Interviewer: What is the target?

Designer: A GNAT family acetyltransferase from Actinomadura madurae, possibly just one domain of it. The binder is a nanobody.

Interviewer: These are the starting sequences, numbered sequentially rather than by an antibody scheme.

Target: MSPASPHFCFVADADGGPVGFVTGMVGPIGLFENRAGRIEDLFVLPAHRRRGLATELVDAAVAELGRRGVVVYNVEVPHDWRAGLAFWRRRRHWKQDAVVFSRYD

Nanobody: DVQLVESGGGLVQPGGSLRLSCAASGDLSGLRKMGWYRQAPGKQRELVATIYSSGYLIYADSVKGRFTISRDNAKNTVYLQMNSLRPEDTAVYYCNAEFELSRYHRRDYWGQGTLVTVSS

Where is the site?

Designer: Along the target's strand from C9 to D13 and the neighboring helix carrying E56 and D59, with R92 in a loop. All structures and binding changes here are computed, not measured. Each variant is built on the running best and compared with it.

Interviewer: The binder's R32 forms a salt bridge with target E56, and its I58 packs against target F10, A12, E56 and L57. Is R32Y+I58T worth synthesizing for tighter binding?

Designer: No, it is predicted to bind far worse, with no reliable pose. Threonine may be too small and polar for that largely hydrophobic patch, though the two mutations can't be separated.

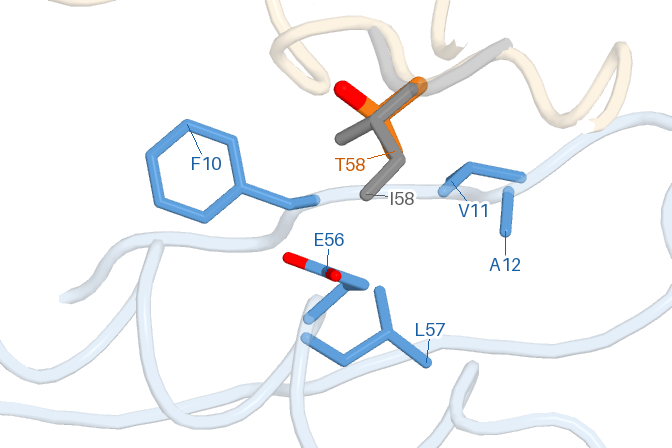
I58T laid onto the earlier pose near target F10, A12 and L57, with the old side chain gray, the new one orange and target residues blue. Here and below, any dashes link polar atoms that lie close in one sampled model; a bond that most other predictions lack is treated as absent in the text.

Interviewer: Binder G55 grazes target D13, while binder Y56 lies against target A14, V19 and L53 and hydrogen-bonds to H48. Does G55P+Y56K make a weaker binder?

Designer: Yes, much weaker by prediction, and its placement is uncertain. Proline may strain the CDR2 turn, and lysine is a poor substitute for an aromatic ring.

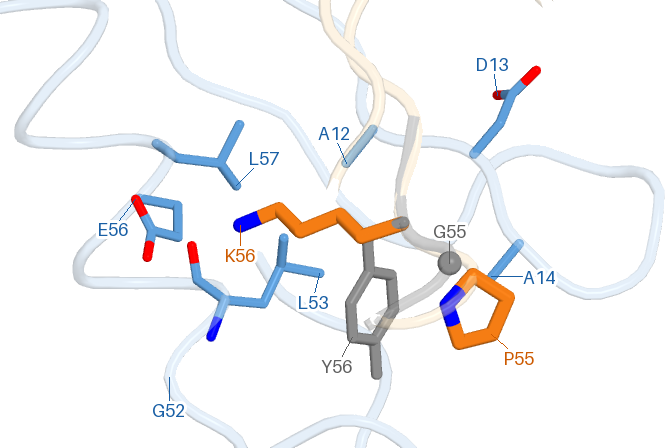
G55P+Y56K laid onto the earlier pose near target D13, A14 and L53.

Interviewer: Binder Y52 rests on target E56, and binder I58 on the patch around target F10. Gain, loss or no change from Y52D+I58F?

Designer: A large predicted loss, without a convincing complex. Aspartate could repel target E56, and phenylalanine could crowd the patch.

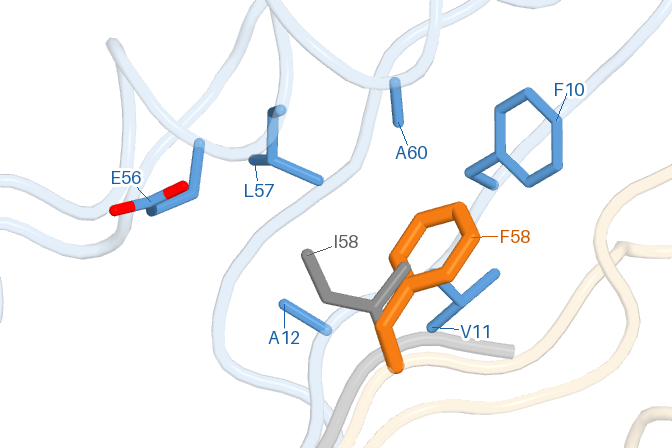
I58F laid onto the earlier pose near target F10, A12, L57 and A60.

Interviewer: Binder Y52 touches target E56, and binder Y56 hydrogen-bonds to target H48. Does Y52E+Y56F strengthen, weaken or preserve binding?

Designer: Weakens it, by this estimate. Binder E52 puts a negative charge beside target E56. Binder F56 contacts target A14, R51 and L53 but loses the hydrogen bond. Both costs plausibly outweigh a new salt bridge from binder K33 to target E56.

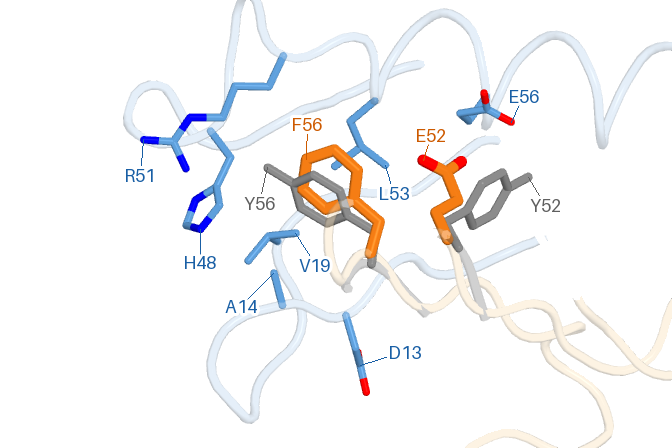
Y52E+Y56F near target H48, L53 and E56.

Interviewer: Binder Y59 pairs backbones with target V11 and leans on D13, while binder Y56 reaches target V19 and H48. What happens with Y56F+Y59L?

Designer: Predicted binding gets weaker. Binder L59 keeps both contacts, but binder F56 touches only target A14 and L53. That points tentatively to the missing hydroxyl at binder position 56.

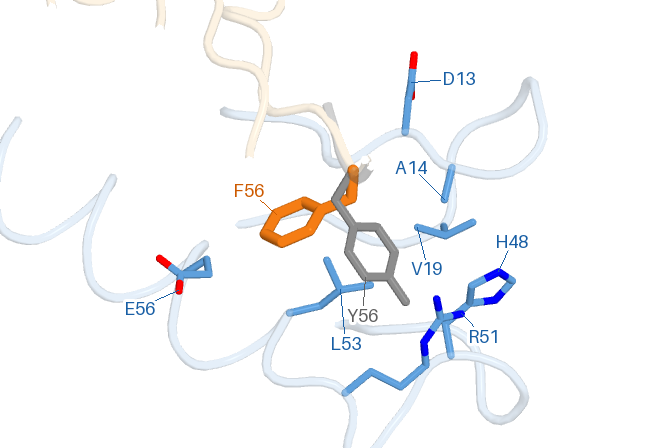
Y56F near target A14, V19, H48 and L53.

Interviewer: Binder L57 packs on target D13 and pairs backbones with it, and binder I58 sits against target F10 and L57. Is L57D+I58M a weaker or stronger partner?

Designer: Far weaker, it appears from the prediction, which finds no settled pose. Aspartate would face the like charge of target D13, and flexible methionine may fit less snugly than isoleucine.

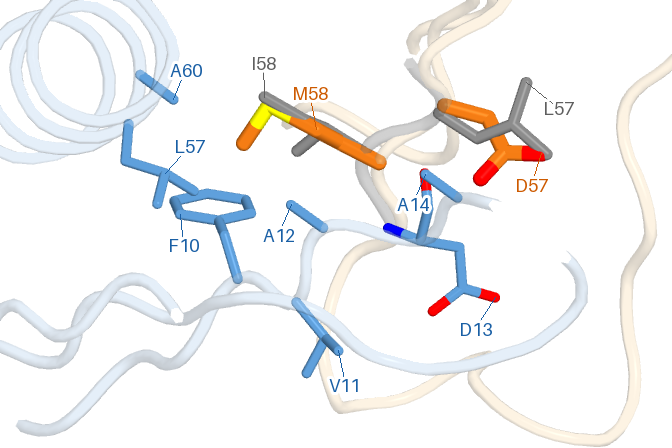
L57D+I58M laid onto the earlier pose near target F10, D13 and L57.

Interviewer: Binder G55 skims target D13, and binder Y56 covers target A14 and L53. Is G55K+Y56K worth making?

Designer: No, predicted binding is much worse and the docking is unresolved. Acidic target residues nearby don't guarantee that lysines help. The turn may need glycine, or the ring's contacts may be missed.

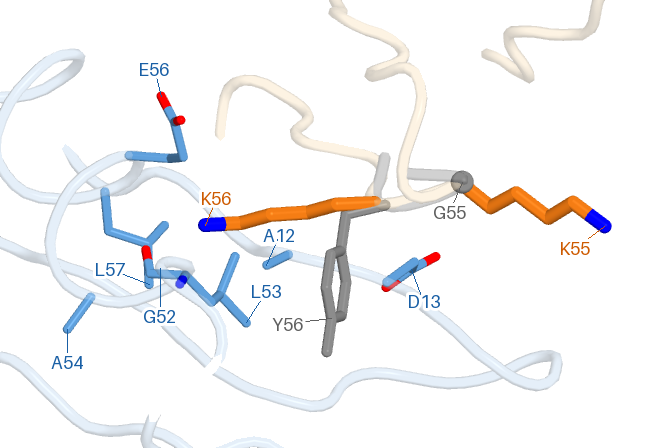
G55K+Y56K laid onto the earlier pose near target D13, L53 and E56.

Interviewer: Binder Y52 meets target E56, and binder Y59 meets target V11 and D13. Does Y52K+Y59V weaken the binder?

Designer: Yes, greatly, according to the prediction. No dependable pose emerges to explain it, but losing both rings may remove more packing than a complementary charge can repay.

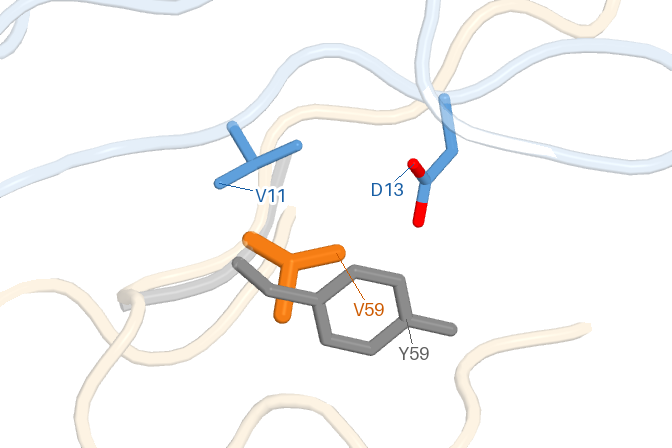
Y59V near target V11 and D13.

Interviewer: Binder L57 and Y59 hydrogen-bond through their backbones to target D13 and V11, and both side chains touch D13. Gain, loss or no change from L57A+Y59N?

Designer: A large computed loss, with no clear binding position. Those bonds remain chemically possible, so perhaps the original side chains help hold the strand in shape.

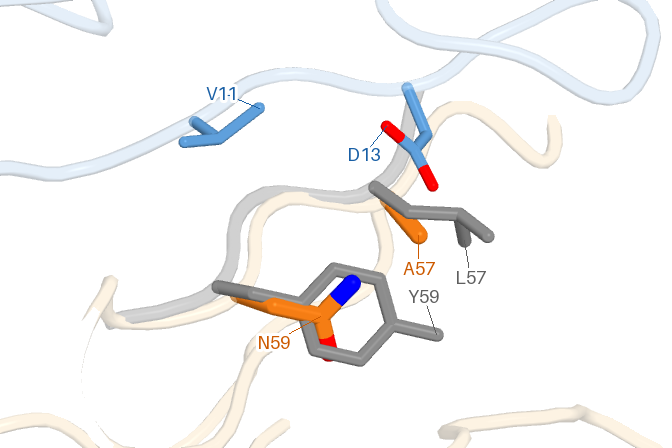
L57A+Y59N laid onto the earlier pose near target V11 and D13.

Interviewer: Binder Y52 lies on target E56, and binder Y56 spans target A14, V19, H48 and L53. What is your best estimate for Y52I+Y56V?

Designer: It weakens binding, by this estimate. Binder I52 still contacts target E56, but binder V56 only brushes target A12, D13 and L53. Valine seems to replace neither tyrosine's reach nor its hydrogen bond.

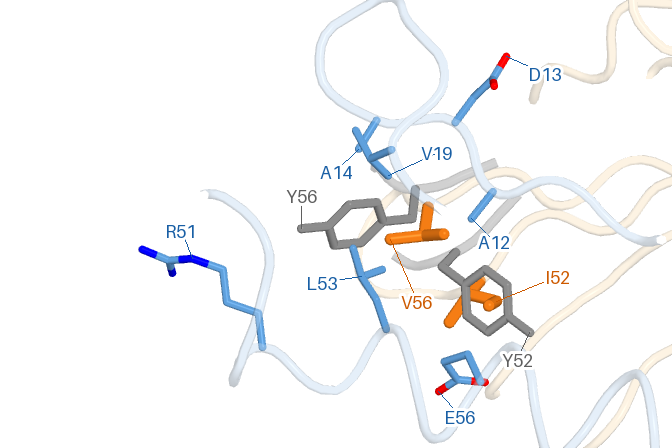
Y52I+Y56V near target A12, D13, L53 and E56.

Interviewer: Binder G55 lightly touches target D13, and binder Y59 contacts target V11 and D13. What happens if we go with G55S+Y59F?

Designer: Binding gets weaker in the prediction. Binder F59 keeps tyrosine's contacts and binder S55 makes no lasting one, which explains little. Glycine's backbone freedom or tyrosine's hydroxyl may matter.

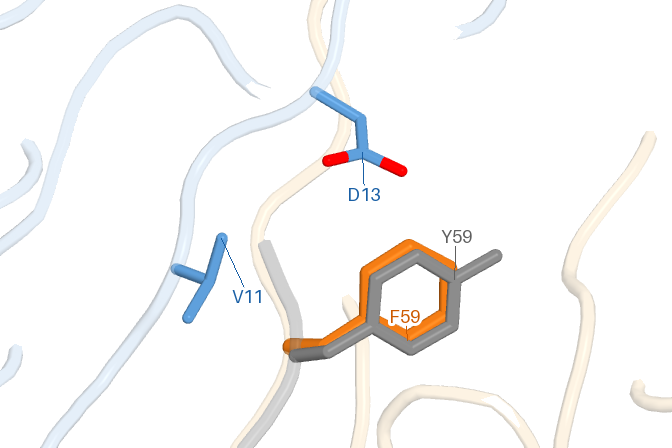
Y59F near target V11 and D13.

Interviewer: Binder R32 has its salt bridge to target E56, and binder Y104, in CDR3, rests against target R92. Is R32Y+Y104D a weaker or stronger partner?

Designer: Stronger, the prediction suggests, so it becomes the running best. Binder D104 forms a salt bridge with target R92, while binder Y32 just grazes target E56 and D59. Binder K33 gains a salt bridge to target D59, and binder Y52 hydrogen-bonds to D59 and the E56 backbone.

Better charge pairing is a likely reason, though neither mutation is isolated. Since R32Y is tolerated here, I58T looks more suspect in their earlier pairing.

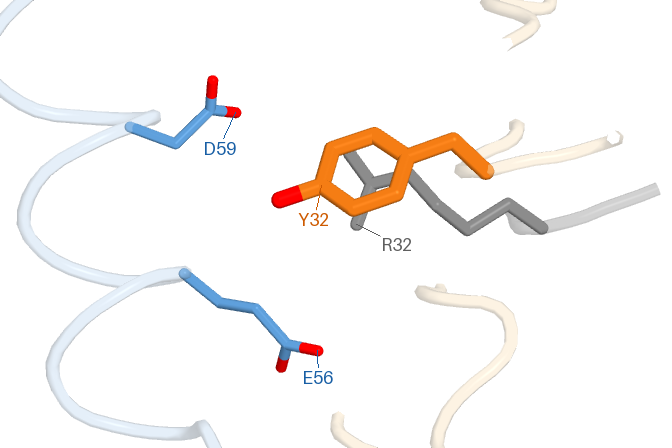
R32Y near target E56 and D59.

Interviewer: Binder Y32 now skims target E56 and D59, and binder Y56 contacts target A14, V19, H48, R51 and L53. Is Y32T+Y56G worth synthesizing?

Designer: No, it is expected to bind worse. Binder T32 has no stable contact, and binder G56 scarcely reaches target E56. Binder K64 picks up target P18, but that probably can't replace the lost packing and hydrogen bond.

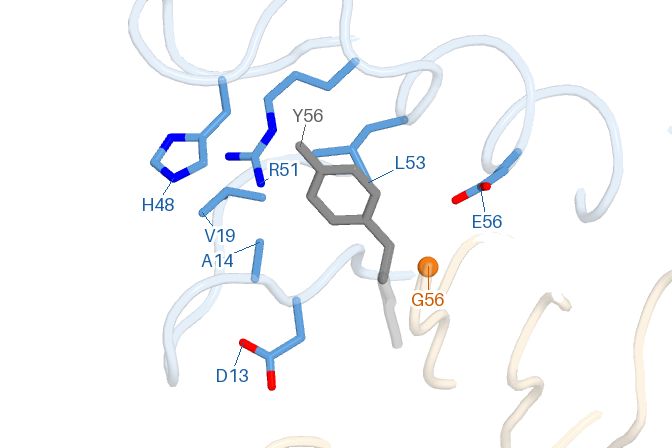
Y56G near target A14, H48, L53 and E56.

Interviewer: Binder Y52 hydrogen-bonds to target E56 and D59, and binder R103 lies against the like-charged target R92. Does Y52P+R103W make a weaker binder?

Designer: Yes, weaker as modelled. Binder P52 touches target E56 without those bonds, and binder W103 finds no consistent partner. Binder K33 switches from target D59 to E56, which also gains a hydrogen bond from binder Y32 but loses one from binder S54. Binder I58 loses target F10, so proline may be disturbing CDR2 more widely.

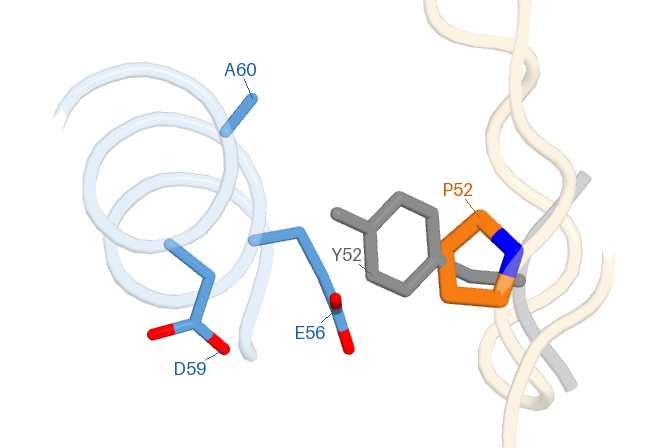
Y52P near target E56, D59 and A60.

Interviewer: Binder R103 is beside target R92, and binder R106 forms a salt bridge with target D59. Gain, loss or no change from R103P+R106E?

Designer: A large predicted loss, with no trustworthy pose. Glutamate would turn attraction to target D59 into repulsion, and proline may distort CDR3.

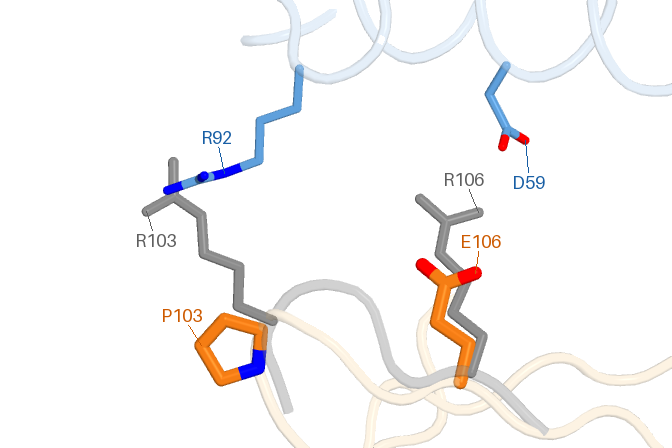
R103P+R106E laid onto the earlier pose near target D59 and R92.

Interviewer: Binder S54 hydrogen-bonds to target E56, and binder I58 nestles against target F10, A12 and L57. Does S54R+I58K strengthen, weaken or preserve binding?

Designer: Weakens it sharply, by this estimate, and the complex is poorly defined. Lysine would push a charge into a hydrophobic patch, while arginine may be too bulky for serine's place.

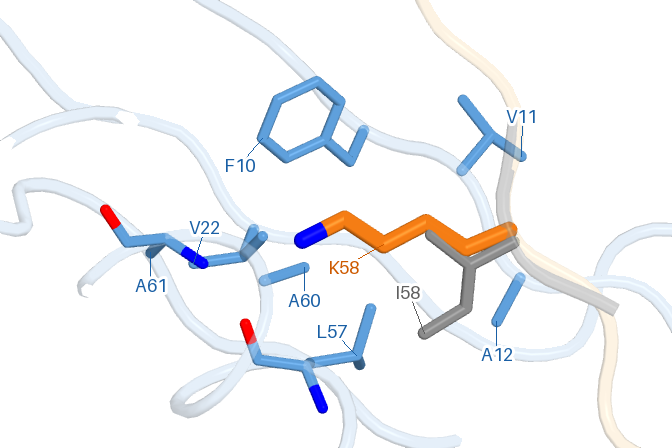
I58K laid onto the earlier pose near target F10, A12, L57 and A60.

Interviewer: Binder Y56 hydrogen-bonds to target H48 and packs around A14 and L53, while binder L57 pairs backbones with target D13. What happens with Y56T+L57K?

Designer: Predicted binding improves, and this becomes the running best. Binder T56 contacts target L53 and E56, hydrogen-bonding to the latter. Binder K57 keeps the backbone bond, and binder Y52 gains packing against target D59.

Threonine's hydroxyl may make up for the lost ring by finding a new partner. Lysine might suit the acidic neighborhood, though it shows no salt bridge. Either mutation could drive the gain.

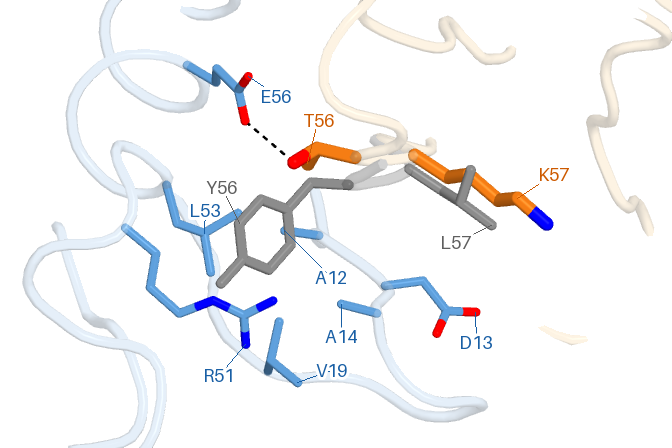
Y56T+L57K near target D13, L53 and E56.

Interviewer: Binder T56 packs on target L53 and hydrogen-bonds to E56, and binder R103 sits against target R92. Is T56V+R103T a weaker or stronger partner?

Designer: Much weaker, it appears from the prediction. Binder V56 keeps the packing without the hydrogen bond, and binder T103 hardly touches target R92. Valine is nearly threonine's shape, which suggests the hydroxyl matters, but arginine may also contribute despite its charge.

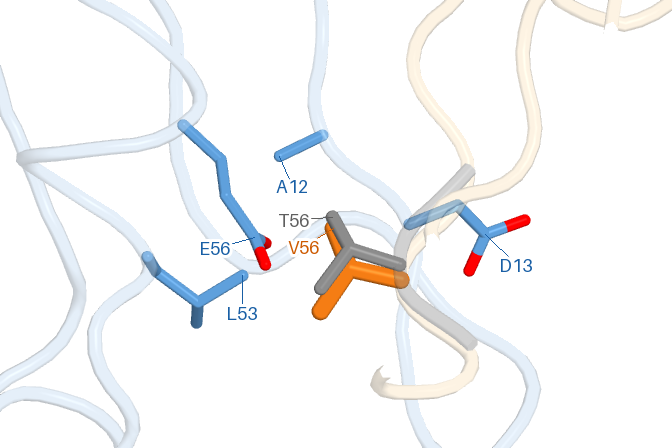
T56V near target L53 and E56.

Interviewer: Which design is best overall?

Designer: The one carrying R32Y+Y56T+L57K+Y104D. It is predicted to bind far better than the start, with a confidently modelled interface.

Final sequence: DVQLVESGGGLVQPGGSLRLSCAASGDLSGLYKMGWYRQAPGKQRELVATIYSSGTKIYADSVKGRFTISRDNAKNTVYLQMNSLRPEDTAVYYCNAEFELSRDHRRDYWGQGTLVTVSS

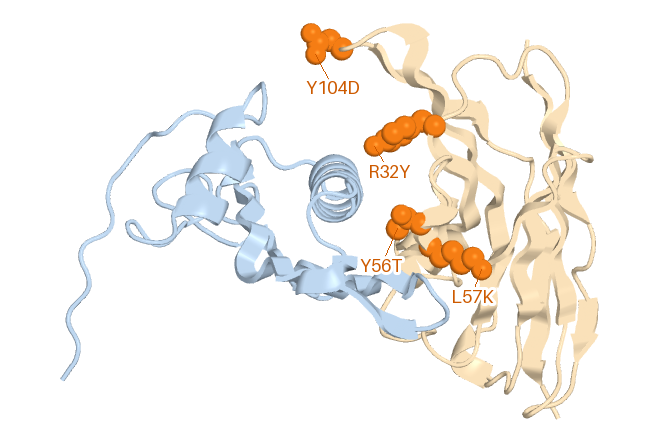
The final complex, with the target pale blue, the binder pale orange and the side chains at R32Y, Y56T, L57K and Y104D as orange spheres.

Interviewer: So what does this target want from a binder?

Designer: The predictions favor a strand pairing, with the backbones of binder K57, Y59 and D61 bonded to target D13, V11 and C9. Beside it, binder I58 fills the patch formed by target F10, A12, L57 and A60, and binder L47 and A60 also contact F10.

They favor hydroxyls at binder positions 52, 54 and 56, facing target E56 and D59 in the final design. Charges are best matched locally: binder K33 and R106 to target D59, binder K64 to target D13, and binder D104 to target R92, with a hydrogen bond to H93.

They disfavor acids on the binder at 52, 57 or 106, and side chains without a hydroxyl at 56. Every variant replacing binder Y52, G55, I58, Y59 or R103 also fares worse. All these mutations come in pairs, so the advice for any one position remains an inference.